The surface covered by the binder is a patch of β-strands and adjoining loops on a peptidase inhibitor family I36 protein from Nonomuraea. The strands mix aromatic rings with charged side chains, while the loops supply a leucine and several small or polar residues.

Target sequence: MNLSRSTAVALAAIAMTGPLLSTAGPAAARSASAWNCTSLSGSSDSTSDKGGRDVWAECHKGNEWVRAYFRAYKETLELEDHHGSDPNSVVAYLTVAGVGTARFEGAGLRDRSYDEGKAVSVKVCTSDSSTKVCHTQGGGRT

Starting minibinder, 66 residues: MKEELIKEFEANMKYPLPPPRLSFMKKVREFVKKDPKEGKELAEELIKKAKEPYYFAQLKKVLKEI

A model of the two together, with the target as the first chain:
């Protein structure tokens, strides 16, 4: 009768925990082909607008890349789309503190006028599709 | 050696691809480490040719660190 409590030993079904680790194989392949949105993104002081800061968000996968680049000088946003394997357009969002967020679709240069001294962030997305990868980069200033 | 890096940078500006940007800046930092005086001259020349914000930011950082 006391050995019937050894039914806790039948918890050997816990051995199922092993299979979860064995399914991690795709991670290595994905890291080799994954989008990198950090290594080339950044911000820096503007060379032409004292007190302003430029900010850019860039994602790349191999030789394909997209970028949203805010320059404090003249307050321009430039989108580049070098993601030729995906026919959908690059998307970016420009967020200016106290103003809000604007959405832009497709490569090109845009002008906007803002008060100086506002914090700026940019977000770039690889496309406007459900498989998109996005990155937000802060550190800009009008 | 310095001239070879300048030629490589000019090619990178003509056909800008992401992997060469990262690998090239590693080469610049290695050159500066071996020869800081010539490395400063290199970085000053490259920043004049840069067409990408990444390079502007990284080269300015290199100059500040020398």
């Amino acid at each position: 009768m006391n050995l019937s409590r050894s039914t806790a030993v039948a918890l050997a079904a816990i051995a199922m925990t092993g299979p979860l680790l064995s399914t991690a194989g795709p991670a290595a392949a994905r890291s080799a082909s994954a989008w990198n949105c950090t290594s080339l993104s950044g911000s820096s002081d503007s060379t032409s607008d004292k007190g302003g800061r430029d900010v850019w968000a860039e994602c790349h996968k191999g030789n394909e890349w997209v970028r949203a680049y805010f320059r404090a000088y003249k307050e321009t946003l430039e989108l580049e789309d070098h993601h030729g394997s995906d026919p959908n357009s690059v998307v970016a969002y420009l967020t200016v503190a106290g103003v809000g967020t604007a959405r832009f679709e497709g490569a090109g240069l845009r002008d906007r006028s803002y008060d100086e001294g506002k914090a700026v962030s940019v977000k770039v997305c690889t496309s406007d599709s459900s498989t998109k990868v996005c990155h937000t980069q802060g550190g800009g200033r009008t | 050696m310095k001239e070879e890096l300048i030629k490589e940078f000019e090619a990178n500006m003509k056909y800008p691809l992401p992997p060469p940007r990262l690998s090239f800046m590693k080469k610049v930092r290695e050159f500066v480490k071996k020869d800081p005086k010539e490395g400063k001259e290199l970085a000053e020349e490259l920043i004049k040719k840069a067409k990408e914000p990444y390079y502007f930011a990284q080269l300015k950082k290199v100059l500040k660190e020398i």

In the starting model, binder L17, P18, P19, R21 and L22, in and just before helix 2, covered target S39, L40, E58, H60, G62, N63 and W65. Binder E52, P53, Y54 and A57, in and just before helix 4, met target L40, W56, R67 and Y69. Below, residues belong to the binder unless assigned to the target. Every structure was predicted, and every binding outcome was inferred from those models, never measured.

Round 1 tested L5→F + E52→P against the starting design, the initial reference, and was predicted to impair binding severely. E52 had formed a salt bridge with target R67, whereas L5, in helix 1, had no regular partner on the target. The variant could not be placed reliably. Proline removes the charge and restricts the loop backbone, a plausible cause, although an effect of the larger F5 on the fold could not be excluded.

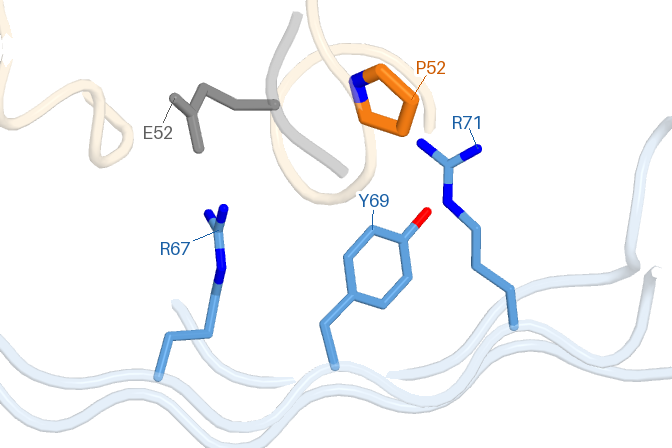
E52→P overlaid on the earlier pose, with the old side chain in gray, the new one in orange and target R67, Y69 and R71 in blue. These views use one predicted model apiece and draw its polar contacts as dashes; the discussion ignores those that don't recur across predictions.

Round 2, P16→M + P19→T, was predicted to boost binding greatly. P16 had only grazed target W65, but M16 lay against it and hydrogen-bonded to it through the backbone. Methionine frees the loop from proline's ring and offers a flexible, nonpolar side chain suited to an indole, which probably explained the gain. T19 gave up the contact of P19 with target G62, and E52 came near the like-charged target E58. Both mutations were carried forward in the new reference.

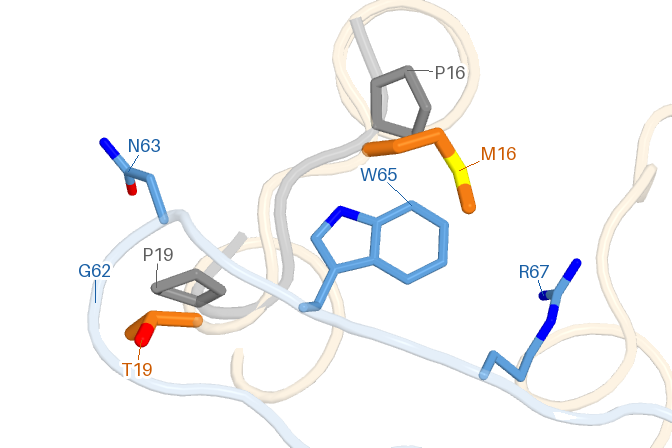
P16→M + P19→T beside target G62, N63, W65 and R67.

In round 3, L17→I + R21→Q + P53→R + Y54→W was expected to reduce affinity sharply. No dependable complex emerged, leaving only the old contacts as clues. Glutamine could not preserve the salt bridge from R21 to target E58, and arginine at 53 would put a long, positive side chain where proline had nestled against target W56, R67 and Y69. The contacts of L17 with target N63 and Y54 with target L40 were also at risk.

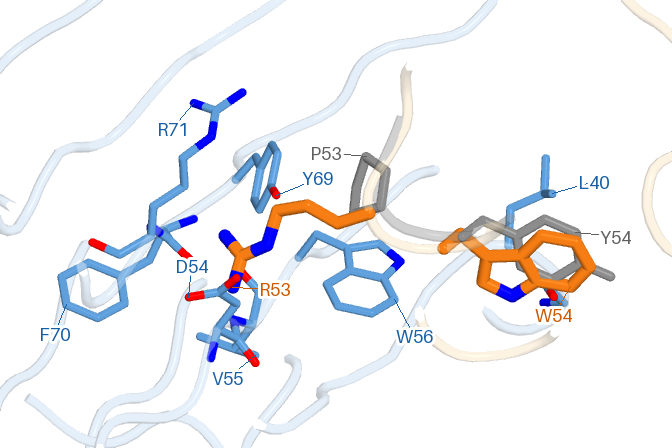
P53→R and Y54→W on the earlier pose, near target L40, W56 and Y69.

Round 4 combined M16→P + V32→A + F56→K + K60→Q and was predicted to diminish binding. With proline restored, position 16 lost its hydrogen bond and only brushed target W65. In helix 4, K56 lost the contact that F56 had made with target T47, and Q60 traded a hydrogen bond to the backbone of target D45 for a faint touch on target S44. Position 32 stayed off the interface. Any of these losses could have contributed.

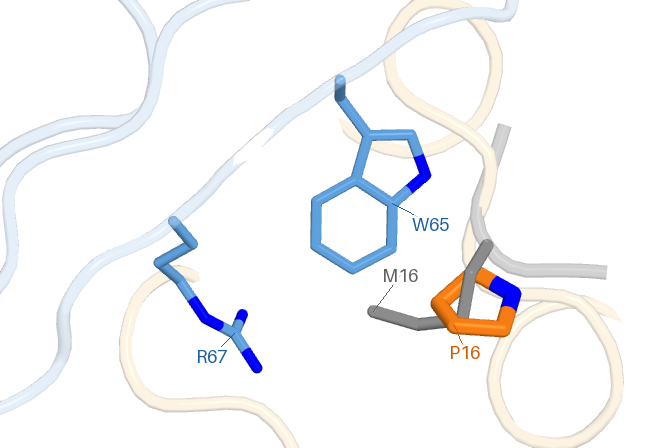
M16→P next to target W65 and R67.

The pair in round 5, K51→R + E65→S, was predicted to be harmful. Neither position held a steady contact with the target before or after, so direct contacts did not explain the result. The hydrogen bond from K60 to target D45 did disappear, suggesting an indirect effect on helix 4.

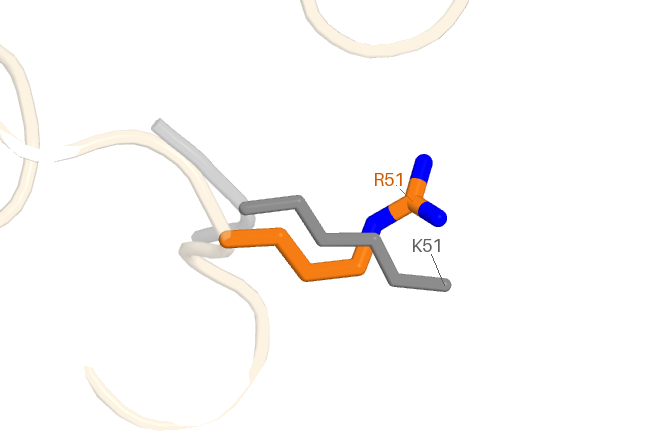
K51→R, with no target residue close enough to draw.

Round 6 applied just M16→P + V32→A, which was expected to reduce affinity. The hydrogen bond and close fit to target W65 again gave way to a glancing contact, while A32 remained away from the target. The helix 4 mutations of round 4 were therefore not needed for a decline. This strengthened the case for M16, though V32→A was never tested separately.

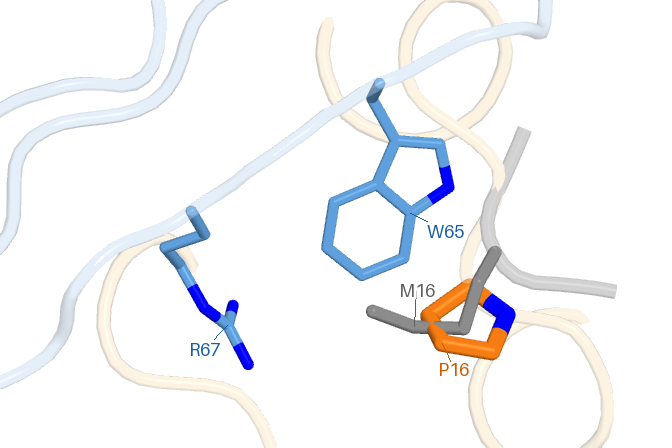
M16→P with target W65 and R67 alongside.

For round 7, P18→N + P53→V + Y54→Q + A57→Y was predicted to be very harmful, and the binding mode became uncertain. P18 had rested against target H60, N63 and W65, much as P53 had against target W56, R67 and Y69. Proline rings often sit well on aromatic faces and also favor the start of a helix, so both roles may have suffered. Tyrosine at 57 may have crowded target W56, while Q54 offered target L40 less nonpolar surface.

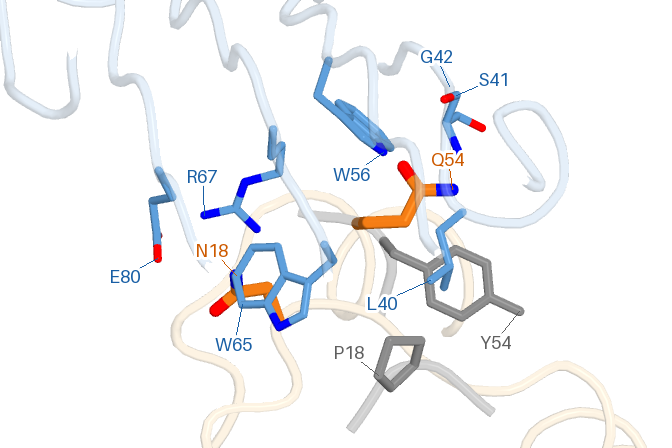
P18→N and Y54→Q superimposed on the earlier pose, with target L40, W56, W65 and R67.

Round 8 brought P18→H + R21→K + F56→E + A57→S and was predicted to diminish binding greatly. The model gave no trustworthy placement. Lysine kept the positive charge that had faced target E58 but lacked arginine's broad hydrogen-bonding group. H18 and S57 put polar groups where nonpolar ones had met target W65 and W56, and E56 removed the ring beside target T47. No single cause could be separated out.

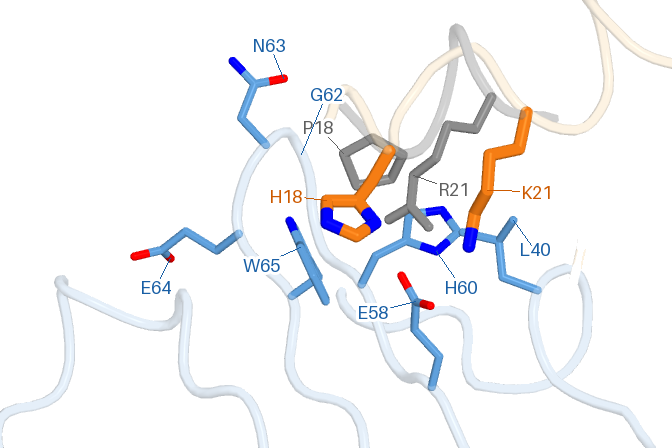
P18→H and R21→K mapped onto the earlier pose, beside target L40, E58, H60 and W65.

In round 9, Y15→N + M16→P + L17→P + F56→K was predicted to impair binding heavily. Y15 had no regular target contact, but M16, L17 and F56 had met target W65, N63 and T47, respectively. The variant found no convincing position on the target. With P18 already present, it carried three consecutive prolines, which may have forced the loop out of its fitting shape.

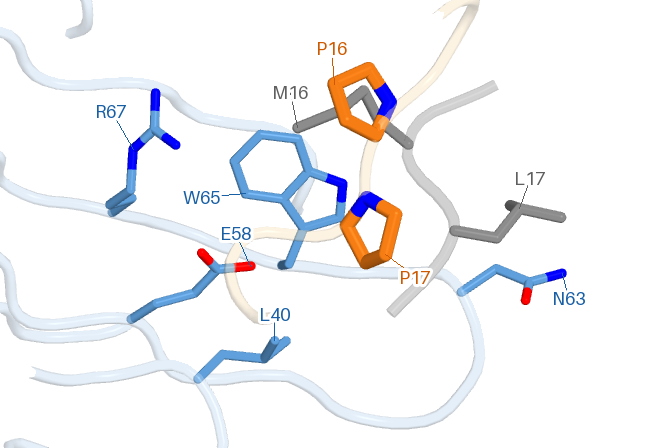
M16→P and L17→P on the earlier pose, near target N63, W65 and R67.

Round 10, M16→P + I47→L + K51→R + F56→K, was expected to reduce affinity substantially. The binder shifted on the target, with P16 no longer holding target W65 and K56 no longer reaching target T47. Positions 47 and 51 made no steady contact in either model. The predicted penalty exceeded those of rounds 4 and 6, so proline at 16 was probably only part of the cause.

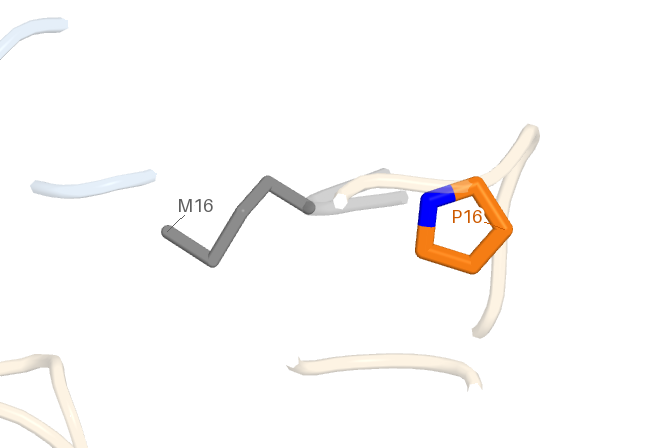
M16→P with the old binder laid onto the new pose and no target residue within drawing distance.

Round 11 introduced P18→S + R21→F + Y54→R + A57→T, a set predicted to be highly harmful. Its new contacts could not be read with confidence. Phenylalanine might suit target L40 but could not replace the salt bridge to target E58, while R54 would bring a charge to that same leucine. S18 and T57 also changed the shape and polarity of the side chains facing target W65 and W56.

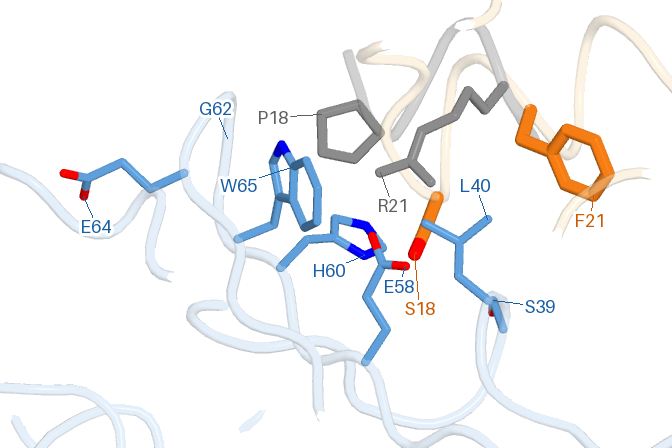
P18→S and R21→F overlaid on the earlier pose, with target L40, E58, H60 and W65.

In round 12, K51→R + F56→E + K60→Q + V62→I was predicted to be harmless but no improvement, and the round 2 design remained the reference. Position 56 exchanged its contact with target T47 for a light touch on target Y69. Q60 merely skimmed target D45 and T47, without the former hydrogen bond, and positions 51 and 62 stayed off the interface. These edge contacts thus looked dispensable, which made the lost hydrogen bond a weak explanation for round 5.

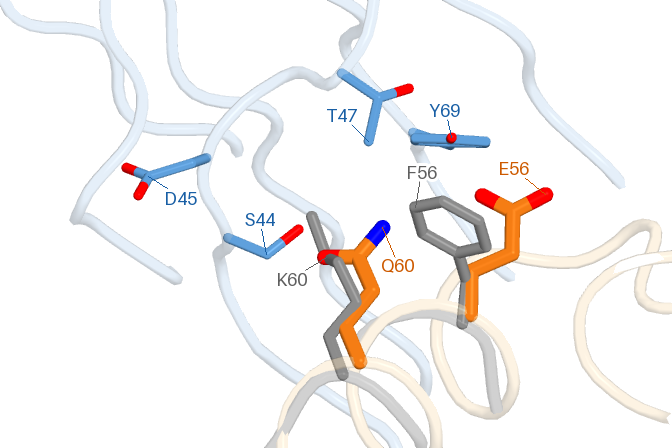
K60→Q and F56→E near target S44, D45, T47 and Y69.

Round 13 tried P20→Y + R21→Y + L22→K + F56→M and was predicted to diminish binding steeply, leaving no credible arrangement of the complex. L22 had leaned on target S39 and L40, where a charged lysine seemed a poor substitute, and Y21 had no charge to pair with target E58. P20 had no steady target contact but may have shaped helix 2. Losing F56 was a less likely cause, given round 12.

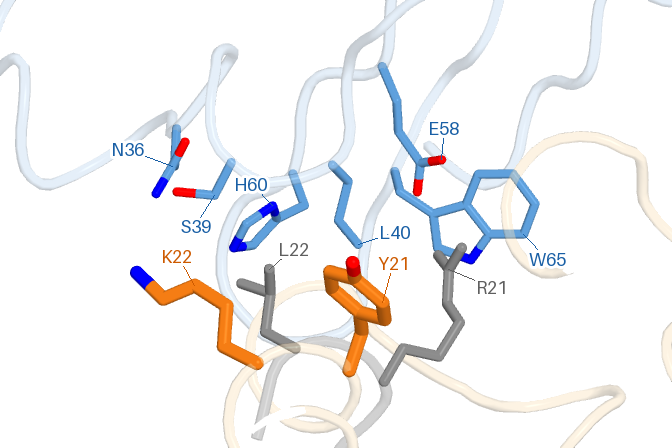
L22→K and R21→Y set on the earlier pose, beside target S39, L40, E58 and H60.

The mutations of round 14, L17→A + R21→E + P53→Q + Y54→E, were expected to reduce affinity drastically. The binder's position was unresolved, but the old contacts suggested trouble on both sides of the interface. E21 would face the like charge of target E58, and E54 would place an acid against target L40. A17 offered less surface to target N63, and Q53 removed the ring seated by target W56 and Y69.

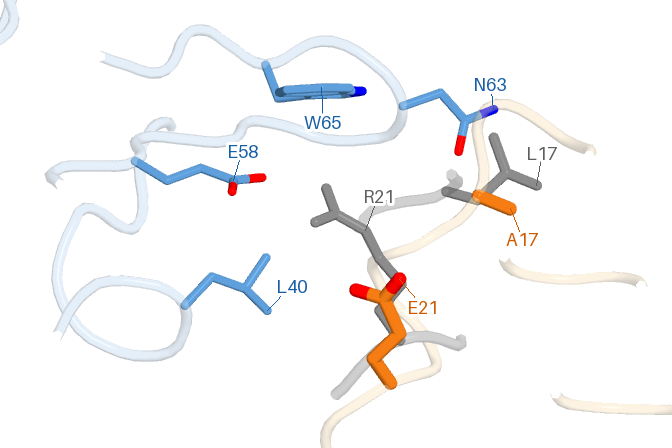
R21→E and L17→A on the earlier pose, with target L40, E58, N63 and W65.

Round 15 combined T19→G + I47→L + K51→R + F56→M and was expected to enhance affinity. None of the new residues held a steady target contact, and the contact of F56 with target T47 was lost, so the interface offered no clear explanation. Changes in backbone freedom or internal packing were possible, but no single mutation could be credited. All four were kept, and this design became the reference.

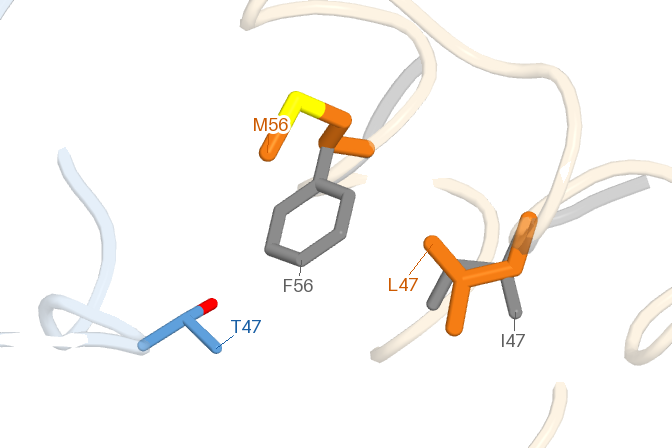
F56→M and I47→L, shown with target T47.

Against that reference, round 16's L17→Y + L22→M + Y54→D + K60→Y was predicted to impair binding severely. Y17 still met target N63, and D54 still met target L40. M22 added target H60 to its contacts with target S39 and L40, while Y60 settled against target T47, which K60 had only grazed. Contacts alone did not explain the decline. One likely cost was the aspartate, which may have shed water beside the leucine without gaining a charged partner.

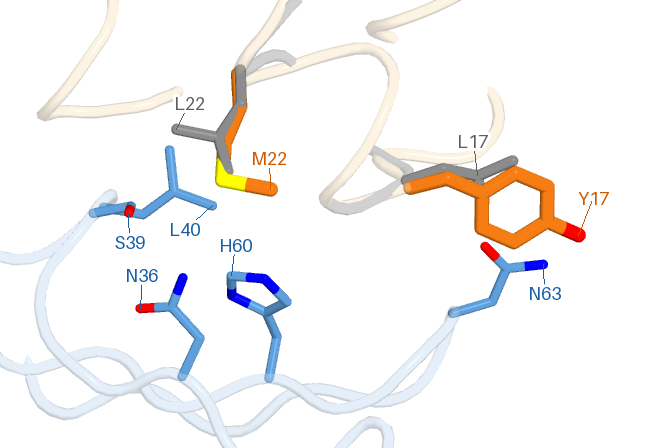
L22→M and L17→Y near target S39, L40, H60 and N63.

Round 17, P53→L + A57→S, was predicted to be strongly harmful, with no reliable fit to the target. Both original residues had touched target W56, and P53 had also met target R67 and Y69. Leucine is bulkier and lacks proline's backbone restraint, while serine adds a hydroxyl at a nonpolar contact. The pair pointed to the importance of this patch without showing which mutation mattered more.

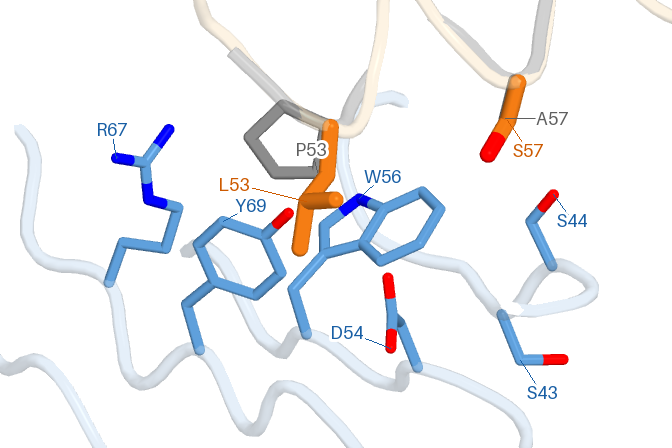
P53→L + A57→S superimposed on the earlier pose, beside target W56, R67 and Y69.

In round 18, M16→W + P18→R + R21→K + Y54→G was expected to reduce affinity by a wide margin. The complex could not be modelled with confidence. W16 and R18 may have been too large for the space around target W65, K21 may have paired less well with target E58, and G54 left no side chain to cover target L40.

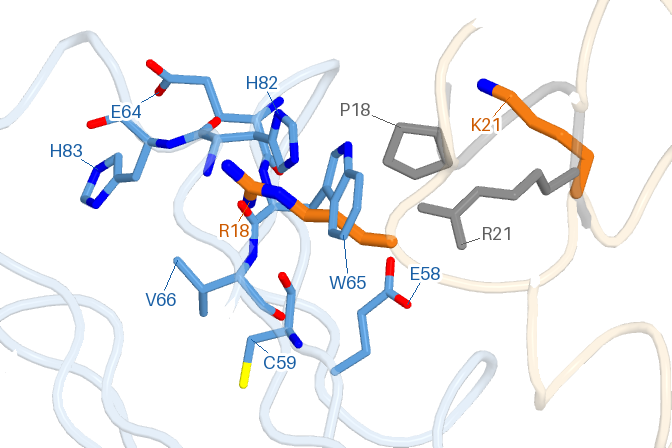
R21→K and P18→R mapped onto the earlier pose, near target E58, E64 and W65.

Round 19 tested M16→F + L17→T + L22→V + Y54→M and was predicted to diminish binding greatly. The original residues had covered target W65, N63, S39 and L40, and the variant had no well-defined binding mode. Since no charge changed and most replacements were nonpolar, shape probably mattered as well as hydrophobicity. Threonine and valine, for instance, are shorter than leucine and branch closer to the backbone.

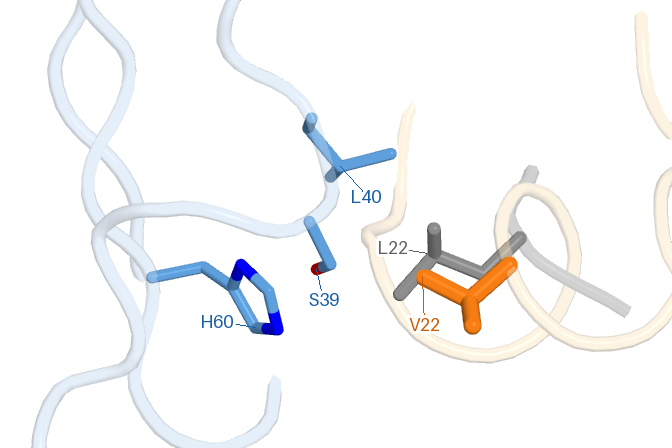
L22→V on the earlier pose, with target S39, L40 and H60.

The best design overall came from round 15. It differed from the start by P16→M + P19→G + I47→L + K51→R + F56→M, a combination predicted to boost binding greatly, and its interface was modelled with confidence.

Final sequence: MKEELIKEFEANMKYMLPGPRLSFMKKVREFVKKDPKEGKELAEELLKKAREPYYMAQLKKVLKEI

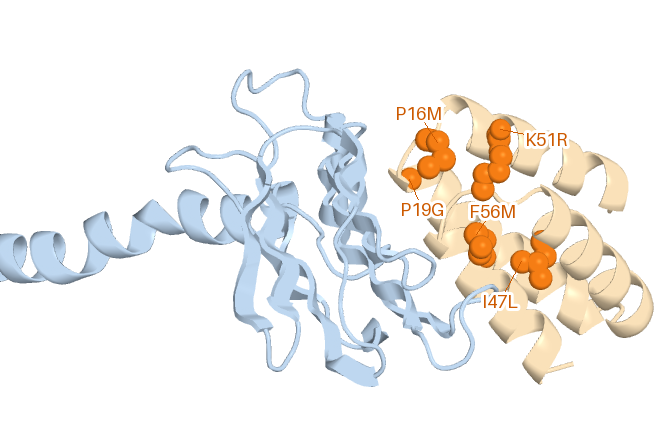
The whole final complex, with the target in pale blue, the binder in pale orange and side chains that differ from the start as orange spheres.

The predictions favored a binder that fitted closely around both target tryptophans. At target W65, this meant methionine at 16 with its backbone hydrogen bond and proline at 18, with leucine at 17 against neighboring target N63. At target W56, it meant compact, nonpolar P53 and A57. Target L40 was best covered by L22, Y54 and R21, while R21 and E52 supplied opposite charges to target E58 and R67, respectively. Because mutations always came in groups, these preferences were firmer for patches than for individual residues.

Positions 19, 56 and 60 appeared to leave the most room for variation along the interface. The predictions disfavored designs with proline at 16, 17 or 52, loss of either salt bridge, charged replacements at 22 or 54 beside target L40, or bulkier or more polar side chains at 18, 53 and 57.